Scientist: The site on endoribonuclease YbeY from Bacillota mixes exposed hydrophobic side chains with many acidic ones, spread over helices, strands and loops. How does a helical minibinder cover the greasy parts while accommodating the charges?

The target sequence is MAIDFVYEDELKLSKDNYEQQFIKIVEAALQYLKIEDDVELSCIIVDDERIHEINKEYRNIDRSTDVISFALEDNDQFYVAGMPRSLGDIFISYHHACIQAEEYQHTLKREMCFLFTHGLLHLLGYDHMNEEDEKEMFTLQKEILNQLGIERG

The starting binder is MEERIRRYIRKYEEISDGVVRILERVLLAIEVGSPRMIRRGIRLALLLARKVERWVEKGSITEEQAEDVVRFAREIMEDLRSR

Predicted structure:
């Protein structure tokens, strides 16, 4: 199992680099779900104007948000021999992360990791279609963050 | 190139969700524009070319449509490699 992860802080917004922490979150999620395939994905840290533009252009939603995930997999997992599973892309608003960290009394690191984990689980097929999926997703988010020792504020 | 990708997205939006989703990721990679994201865009274009062969086998698109998409995917890769 190899992880090809592209981490980008588009405008160098954060003083901290979350790349290695996010890789550990991917590893933990894949282990929990018993996924042995090689995977690839990206996470791009953006400002609020940028995520608003992305949301409007690709989702037809004319407002900013905290995280957007664009999944490439569907339920059939139609893979190509010799290539990793392409999970998709995650965009995180640095602005929303900072505000939400303060509101929830979390560290910024905790909030960034929470948003990334949320986007990652969406790439892996979890969504808010029903209460059971939502509960499983939040439980899994908590378990991953706790396993990695990512503190609640 | 971005405008041509948008035209292809419109061309295939009622034909193949898979083509559209991969092309949207390519477009986003180009819009981010960093060297690592440009390389990701190239890999996504290669993925598209390989996936359409499988989609023909499954009957999701025609051979003509697959050839059209493969040709465009190669043009994308050529363009991104020249940057």
């Amino acid at each position: 199992m190899a992880i090809d992860f592209v981490y980008e802080d588009e405008l160098k917004l954060s003083k901290d680099n979350y790349e290695q922490q996010f890789i550990k979150i991917v590893e933990a999620a894949l282990q929990y779900l018993k996924i042995e395939d090689d995977v690839e994905l990206s996470c791009i840290i953006v400002d609020d104007e940028r995520i608003h533009e992305i949301n409007k252009e690709y989702r037809n939603i004319d407002r900013s948000t905290d995280v957007i995930s664009f999944a490439l997999e569907d339920n059939d997992q139609f893979y190509v021999a010799g290539m990793p599973r392409s999970l998709g892309d995650i965009f995180i608003s640095y602005h929303h992360a900072c505000i939400q960290a303060e509101e929830y009394q979390h560290t910024l690191k905790r909030e960034m990791c929470f948003l990334f984990t949320h986007g990652l689980l969406h790439l892996l097929g979890y969504d808010h279609m029903n209460e059971e999926d939502e509960k499983e997703m939040f439980t899994l988010q908590k378990e991953i963050l706790n396993q990695l020792g990512i503190e609640r504020g | 190139m971005e405008e041509r990708i948008r035209r292809y997205i419109r061309k295939y939006e009622e034909i193949s969700d898979g083509v559209v989703r991969i092309l949207e990721r390519v477009l986003l990679a180009i819009e981010v524009g960093s060297p690592r994201m440009i390389r990701r865009g190239i890999r996504l274009a290669l993925l598209l070319a390989r996936k359409v062969e499988r989609w023909v086998e499954k009957g999701s698109i025609t051979e003509e449509q697959a050839e059209d998409v493969v040709r465009f995917a190669r043009e994308i890769m050529e363009d991104l490699r020249s940057r």

Colleague: We can compare each variant with the parent sequence, meaning the best design up to that step. All mutations are in the binder. The structures are predicted and the binding outcomes computed from their interfaces, so nothing here is measured.

Scientist: Binder R54, in helix 3, rests against target F78. What does R54K do to the strength of the complex?

Colleague: Nothing notable is predicted, so the parent sequence stays. Lysine keeps the F78 contact and seems an adequate substitute, although binder K51 loses touch with that ring.

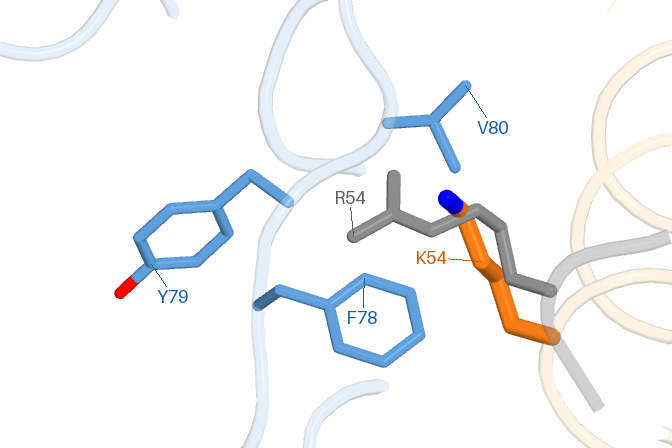
R54K near target F78, Y79 and V80, with the old side chain gray, the new one orange and target residues blue. Only one of the repeated predictions is pictured each time, with dashes for its possible hydrogen bonds; the text goes by what most predictions agree on, which may be fewer bonds.

Scientist: R36, in helix 3, touches target V6, hydrogen-bonds to the F5 backbone and forms a salt bridge with E19. Does R36I strengthen binding?

Colleague: No, predicted binding gets far weaker. Isoleucine keeps only V6, while binder V32 loses target I44 and binder M37 loses target V6 and S42. Removing the charge or introducing a branched side chain may unsettle this patch.

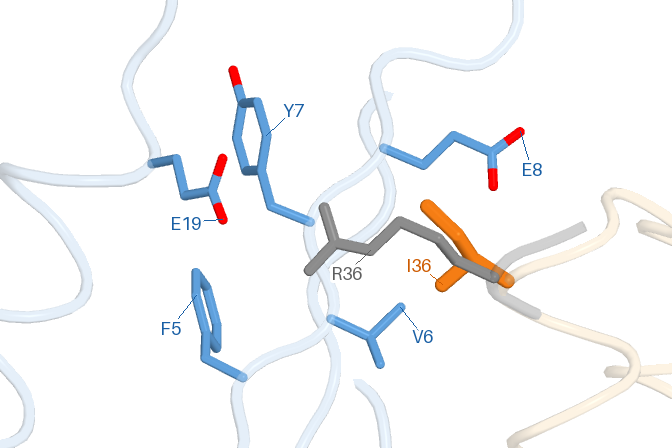
R36I beside target F5, V6, Y7, E8 and E19.

Scientist: In helix 3, R40 pairs with target E40 and D89, touches L41 and S42, and hydrogen-bonds to the G88 backbone. Binder K58 grazes target F78. Does the variant with R40S and K58V bind more tightly or more loosely?

Colleague: Far more loosely, in the prediction. Neither new residue holds a stable contact, and helix 2 packing shifts. Serine's inability to span the two acids is the likely cause, though this step does not separate the mutations.

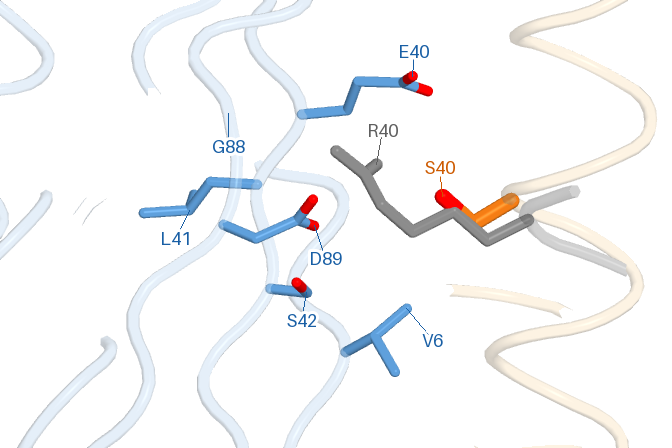
R40S with target E40, L41, S42, G88 and D89.

Scientist: R54 and its helix 3 neighbour W55 both lean on target F78. True or false: R54L with W55L changes binding very little.

Colleague: True, as modelled. L54 still meets F78, while L55 has no lasting contact, suggesting that the tryptophan contributes little. The starting design remains the parent sequence.

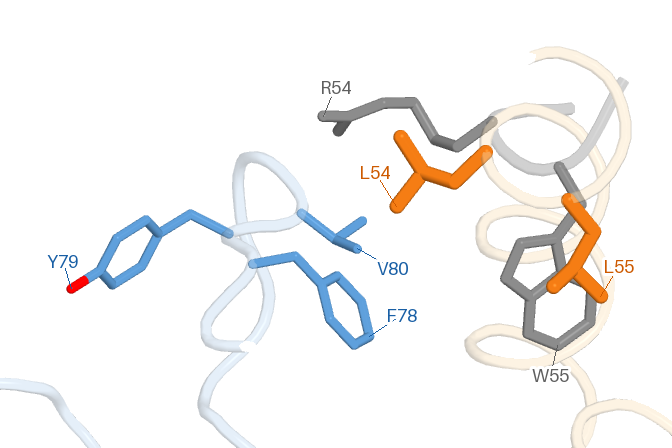
R54L and W55L near target F78, Y79 and V80.

Scientist: E24 and L27, in helix 2, both lie against target Y58. Characterise the effect of E24D with L27I.

Colleague: Unfavourable: predicted binding suffers. D24 keeps its contact, but I27 only brushes Y58, and binder E31 trades its hydrogen bond to that tyrosine for a salt bridge with target R50. A looser fit around Y58 may be responsible, through either mutation.

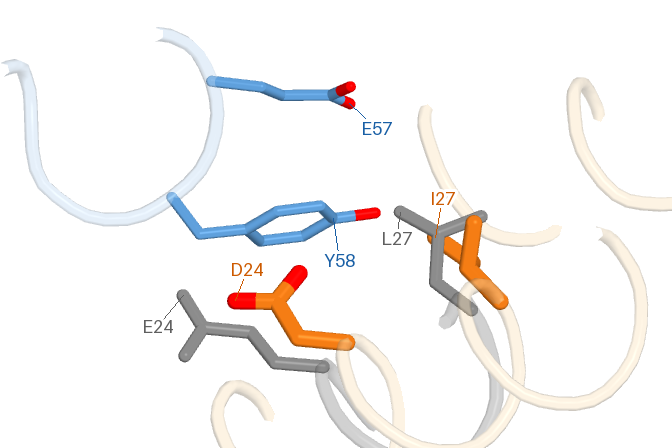
E24D and L27I beside target E57 and Y58.

Scientist: E31, in helix 2, hydrogen-bonds to target Y58 but sits near the like charge of E57. Binder R54 touches target F78. Does E31Q with R54Y make the binder stick better?

Colleague: Yes, predicted binding improves, and both mutations enter the parent sequence. Q31 hydrogen-bonds to target E57 and Y58, packs against Y58 and makes a backbone hydrogen bond with target R50. Y54 contacts target D76 and F78. Replacing charge repulsion with a hydrogen bond plausibly helps, but this step alone cannot assign credit.

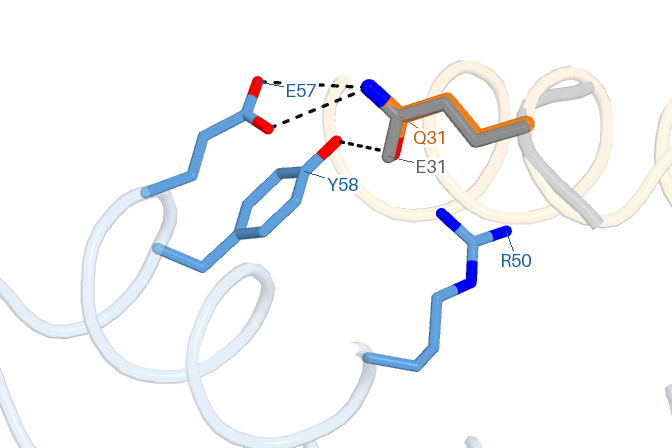
E31Q among target R50, E57 and Y58.

Scientist: Q31 now links target R50, E57 and Y58. What does Q31H do to the strength of the complex?

Colleague: It is predicted to weaken it, so glutamine stays. Histidine bonds to target R50 and Y58 but not E57, and binder L27 loses its Y58 contact. A rigid ring may fit here less well than a flexible chain.

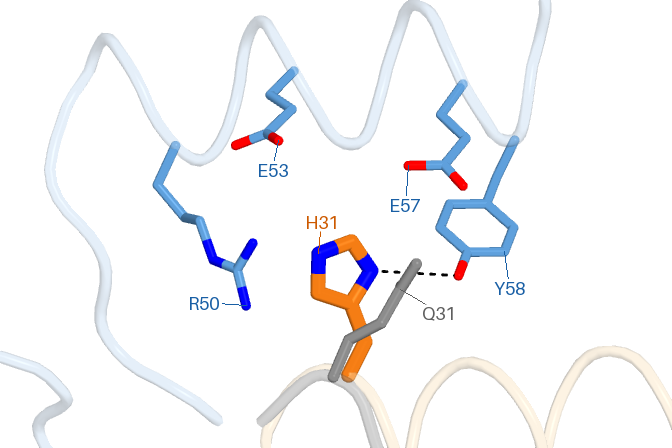
Q31H with target R50, E53, E57 and Y58.

Scientist: L44, in helix 3, only skims target L72 and S86. Does L44Y strengthen binding?

Colleague: Yes, computed binding strengthens, and L44Y is carried forward. Tyrosine lies against target L72 and D89 and hydrogen-bonds to D89, so its reach and hydroxyl probably suit this partly greasy, partly charged spot. Binder R40 also rearranges, leaving target G88 and D89 for a salt bridge with D4 and bonds to the D4 and L41 backbones.

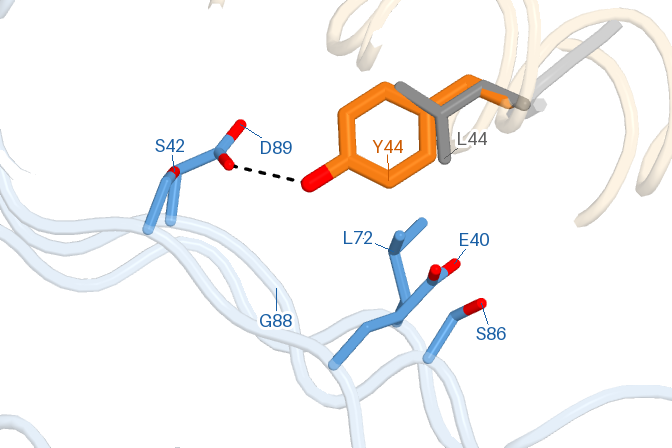
L44Y near target L72, S86, G88 and D89.

Scientist: R25, in helix 2, contacts target F70 and L72 and forms a salt bridge with D89. Does the R25A variant bind more tightly or more loosely than the parent sequence?

Colleague: More tightly, by prediction, and it becomes the parent sequence. Alanine retains only the L72 contact, so the contacts do not explain the gain. Perhaps a bulky arginine is awkward now that binder Y44 also engages L72 and D89.

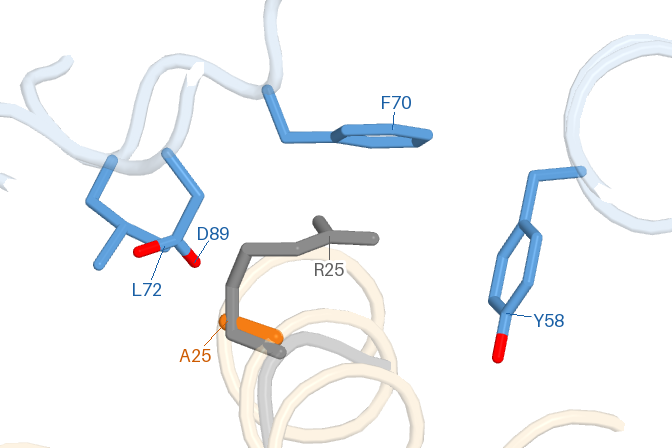
R25A with target Y58, F70, L72 and D89.

Scientist: L28, in helix 2, nestles among target I54, Y58, F70 and F91, while binder Y54 meets target D76 and F78. True or false: L28R with Y54F changes binding very little.

Colleague: True in the prediction, and neither is kept. R28 loses I54 but holds all three aromatic rings, perhaps because its long chain and flat charged group can lie against them. F54 only grazes target Y79 and V80.

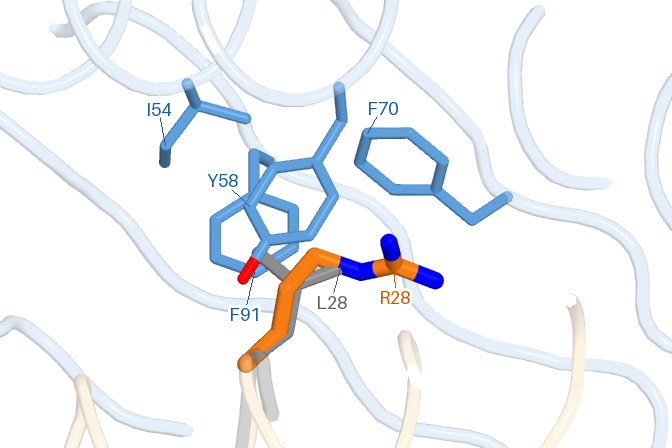
L28R among target I54, Y58, F70 and F91.

Scientist: I42, in helix 3, has no stable target contact, and Y54 again meets target D76 and F78. Characterise the effect of I42V with Y54R.

Colleague: Neutral: modelled binding is about the same, and the parent sequence stands. V42 also stays clear of the target, while R54 keeps F78 and forms a salt bridge with D76. Restoring arginine at no evident cost hints that E31Q drove the earlier paired gain.

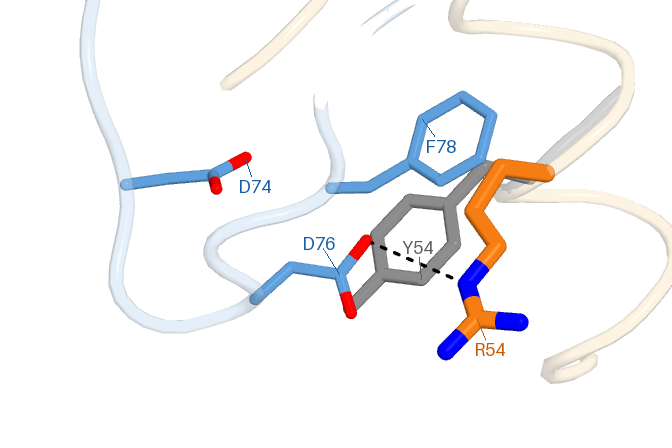
Y54R near target D74, D76 and F78.

Scientist: L27 touches target Y58, and binder L46, in helix 3, touches target M83. Does L27F with L46F make the binder stick better?

Colleague: No, predicted binding is worse. Both rings keep those partners, but binder Q31 loses its hydrogen bond to target E57 and its packing against Y58. Extra bulk at position 27 may disturb Q31, although L46F could contribute.

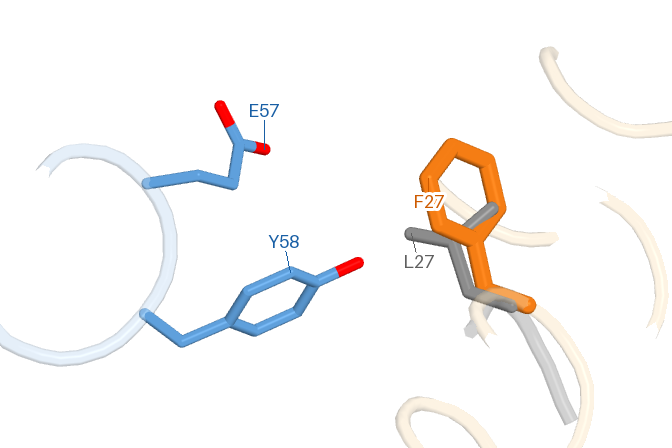
L27F beside target E57 and Y58.

Scientist: Binder K58 has no lasting target contact in the current parent sequence. What does K58S do to the strength of the complex?

Colleague: Nothing notable is expected, so it is not adopted. Serine finds no partner either, as one would expect for a position outside the main interface.

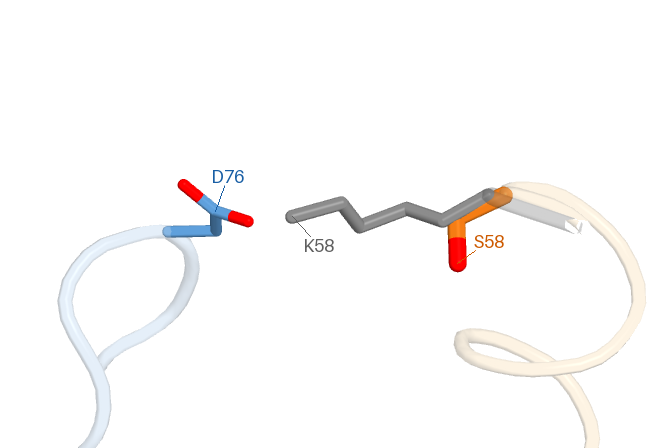
K58S shown with target D76.

Scientist: R36 still engages target F5, V6 and E19, while binder E67, in helix 4, holds no target contact. Does R36K with E67R strengthen binding?

Colleague: No, predicted binding stays about the same, and neither is kept. R67 finds no partner, and K36 retains only V6, just as isoleucine does. The hydrogen bond and salt bridge therefore look dispensable. A positive charge near the target's acids, or an unbranched shape, may be what matters.

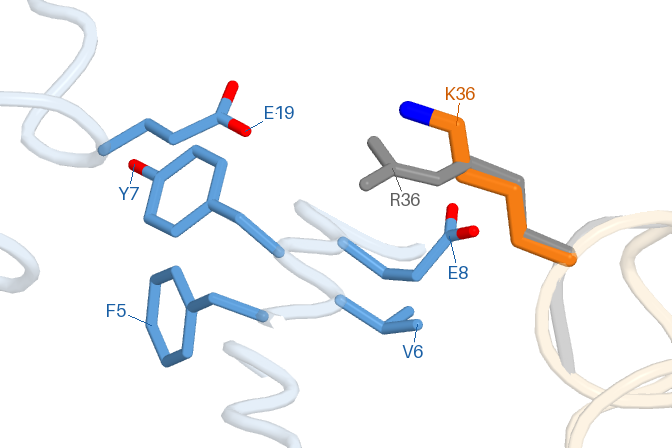
R36K beside target F5, V6, Y7, E8 and E19.

Scientist: L46 rests on M83 in a target loop. Does the L46M variant bind more tightly or more loosely?

Colleague: Neither; it is predicted to bind about as well, and leucine stays. Methionine only brushes M83, suggesting that close packing here adds little.

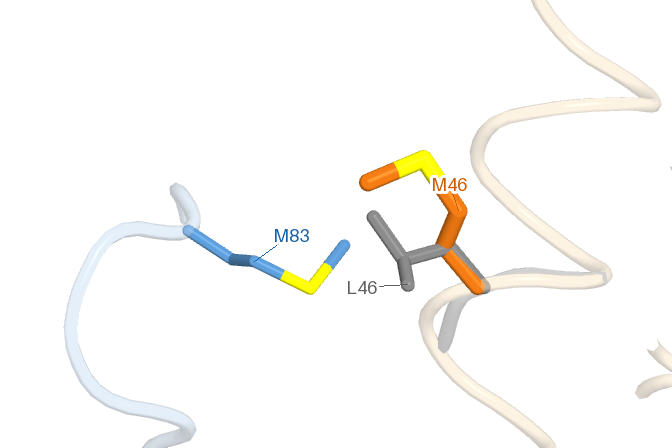
L46M next to target M83.

Scientist: L28 sits among target I54, Y58, F70 and F91. True or false: L28M changes binding very little.

Colleague: True, as computed, so the parent sequence is unchanged. Like arginine, methionine loses I54 and keeps the three rings. Covering those aromatics may be this position's main job.

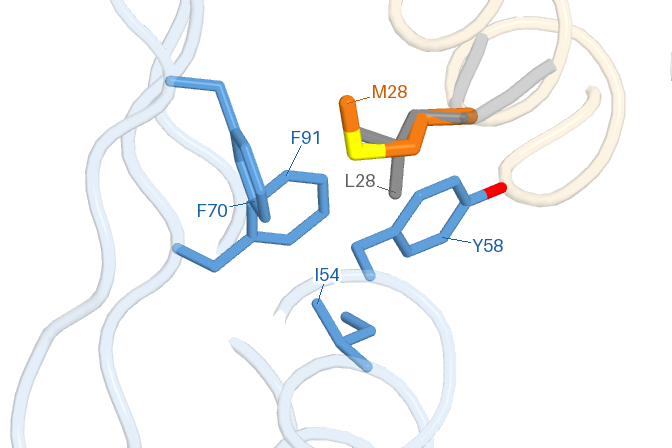
L28M among target I54, Y58, F70 and F91.

Scientist: Q31 hydrogen-bonds with target R50, E57 and Y58, whereas binder K58 has no partner. Characterise the effect of Q31M with K58A.

Colleague: Neutral: predicted binding is essentially unaltered, and neither is adopted. A58 holds no contact, and M31 lies against target R50, I54 and F91. Hydrophobic packing seems to compensate for the lost hydrogen bonds, so flexibility without negative charge may be the shared requirement.

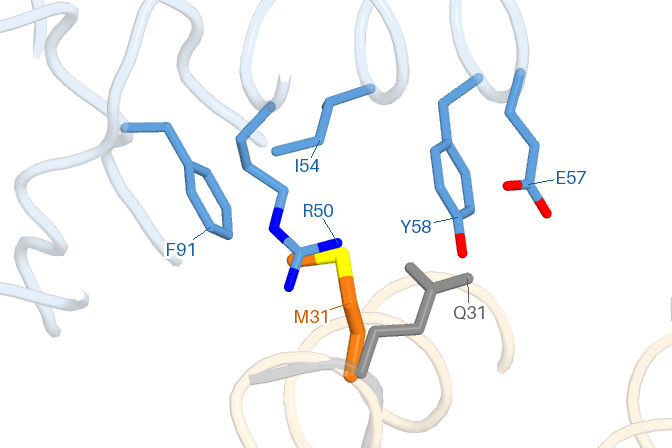
Q31M with target R50, I54, E57, Y58 and F91.

Scientist: R43, in helix 3, forms a salt bridge with target E40 and touches P84. Does R43A make the binder stick better?

Colleague: No, modelled binding stays roughly where it was, and arginine remains. Alanine just grazes target E40 and M83. The lost bridge may be redundant, since binder R40 also pairs with that acid.

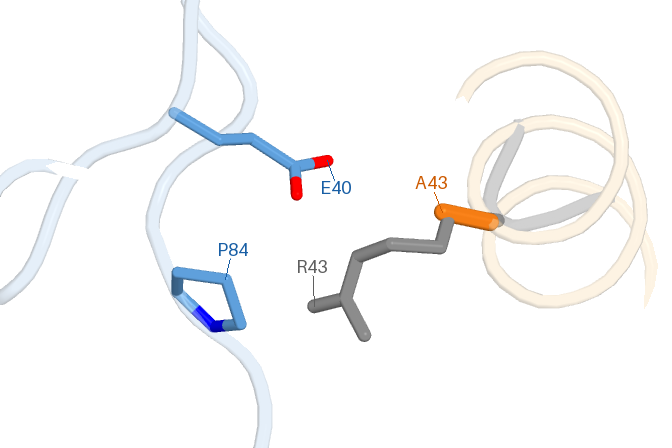
R43A near target E40 and P84.

Scientist: In helix 2, A25 touches target L72, and binder V32 touches target I44 and F91. What does A25Y with V32Y do to the strength of the complex?

Colleague: It is predicted to weaken it greatly. Y25 contacts target F70, A71 and L72 and bonds to the A71 backbone, while Y32 reaches target E8, E10 and I44. Yet binder Q31 loses its bonds with target R50 and E57 and its packing against Y58. One or both rings may push helix 2 out of place.

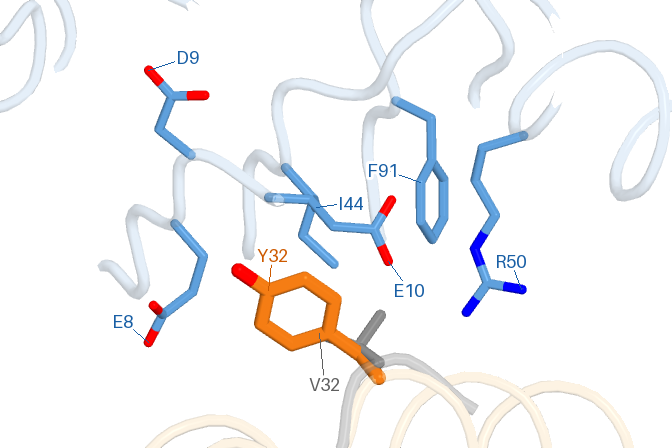
V32Y with target E8, E10, I44, R50 and F91.

Scientist: Which design comes out best overall?

Colleague: The one carrying R25A, E31Q, L44Y and R54Y. It is predicted to bind far better than the start, with a confidently modelled interface.

Its sequence is MEERIRRYIRKYEEISDGVVRILEAVLLAIQVGSPRMIRRGIRYALLLARKVEYWVEKGSITEEQAEDVVRFAREIMEDLRSR

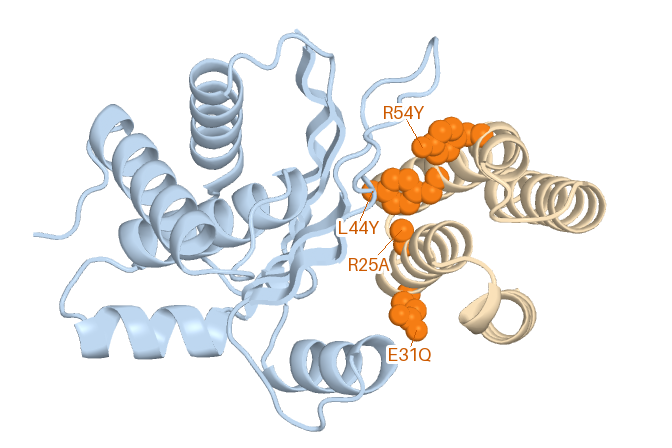
The final complex, with the target pale blue, the binder pale orange and side chains that differ from the start as orange spheres.

Scientist: What does this target want from a binder?

Colleague: On helix 2, the predictions favour a small residue at 25, at least alongside Y44, and a side chain at 28 long enough to cover target Y58, F70 and F91. Position 31 does best with a flexible, uncharged residue such as glutamine or methionine near target E57. On helix 3, they favour arginine or lysine at 36, probably arginine at 40 for the target's acidic strands, and tyrosine at 44 to reach target L72 and D89. Binder positions 43, 54, 55 and 58 look more forgiving.

They disfavour histidine at 31 and isoleucine at 36. Paired mutations also argue, less specifically, against shortening binder R40, reshaping E24 and L27 around target Y58, or putting large rings at 25 and 32, where added contacts appear to come at the expense of the neighbouring fit.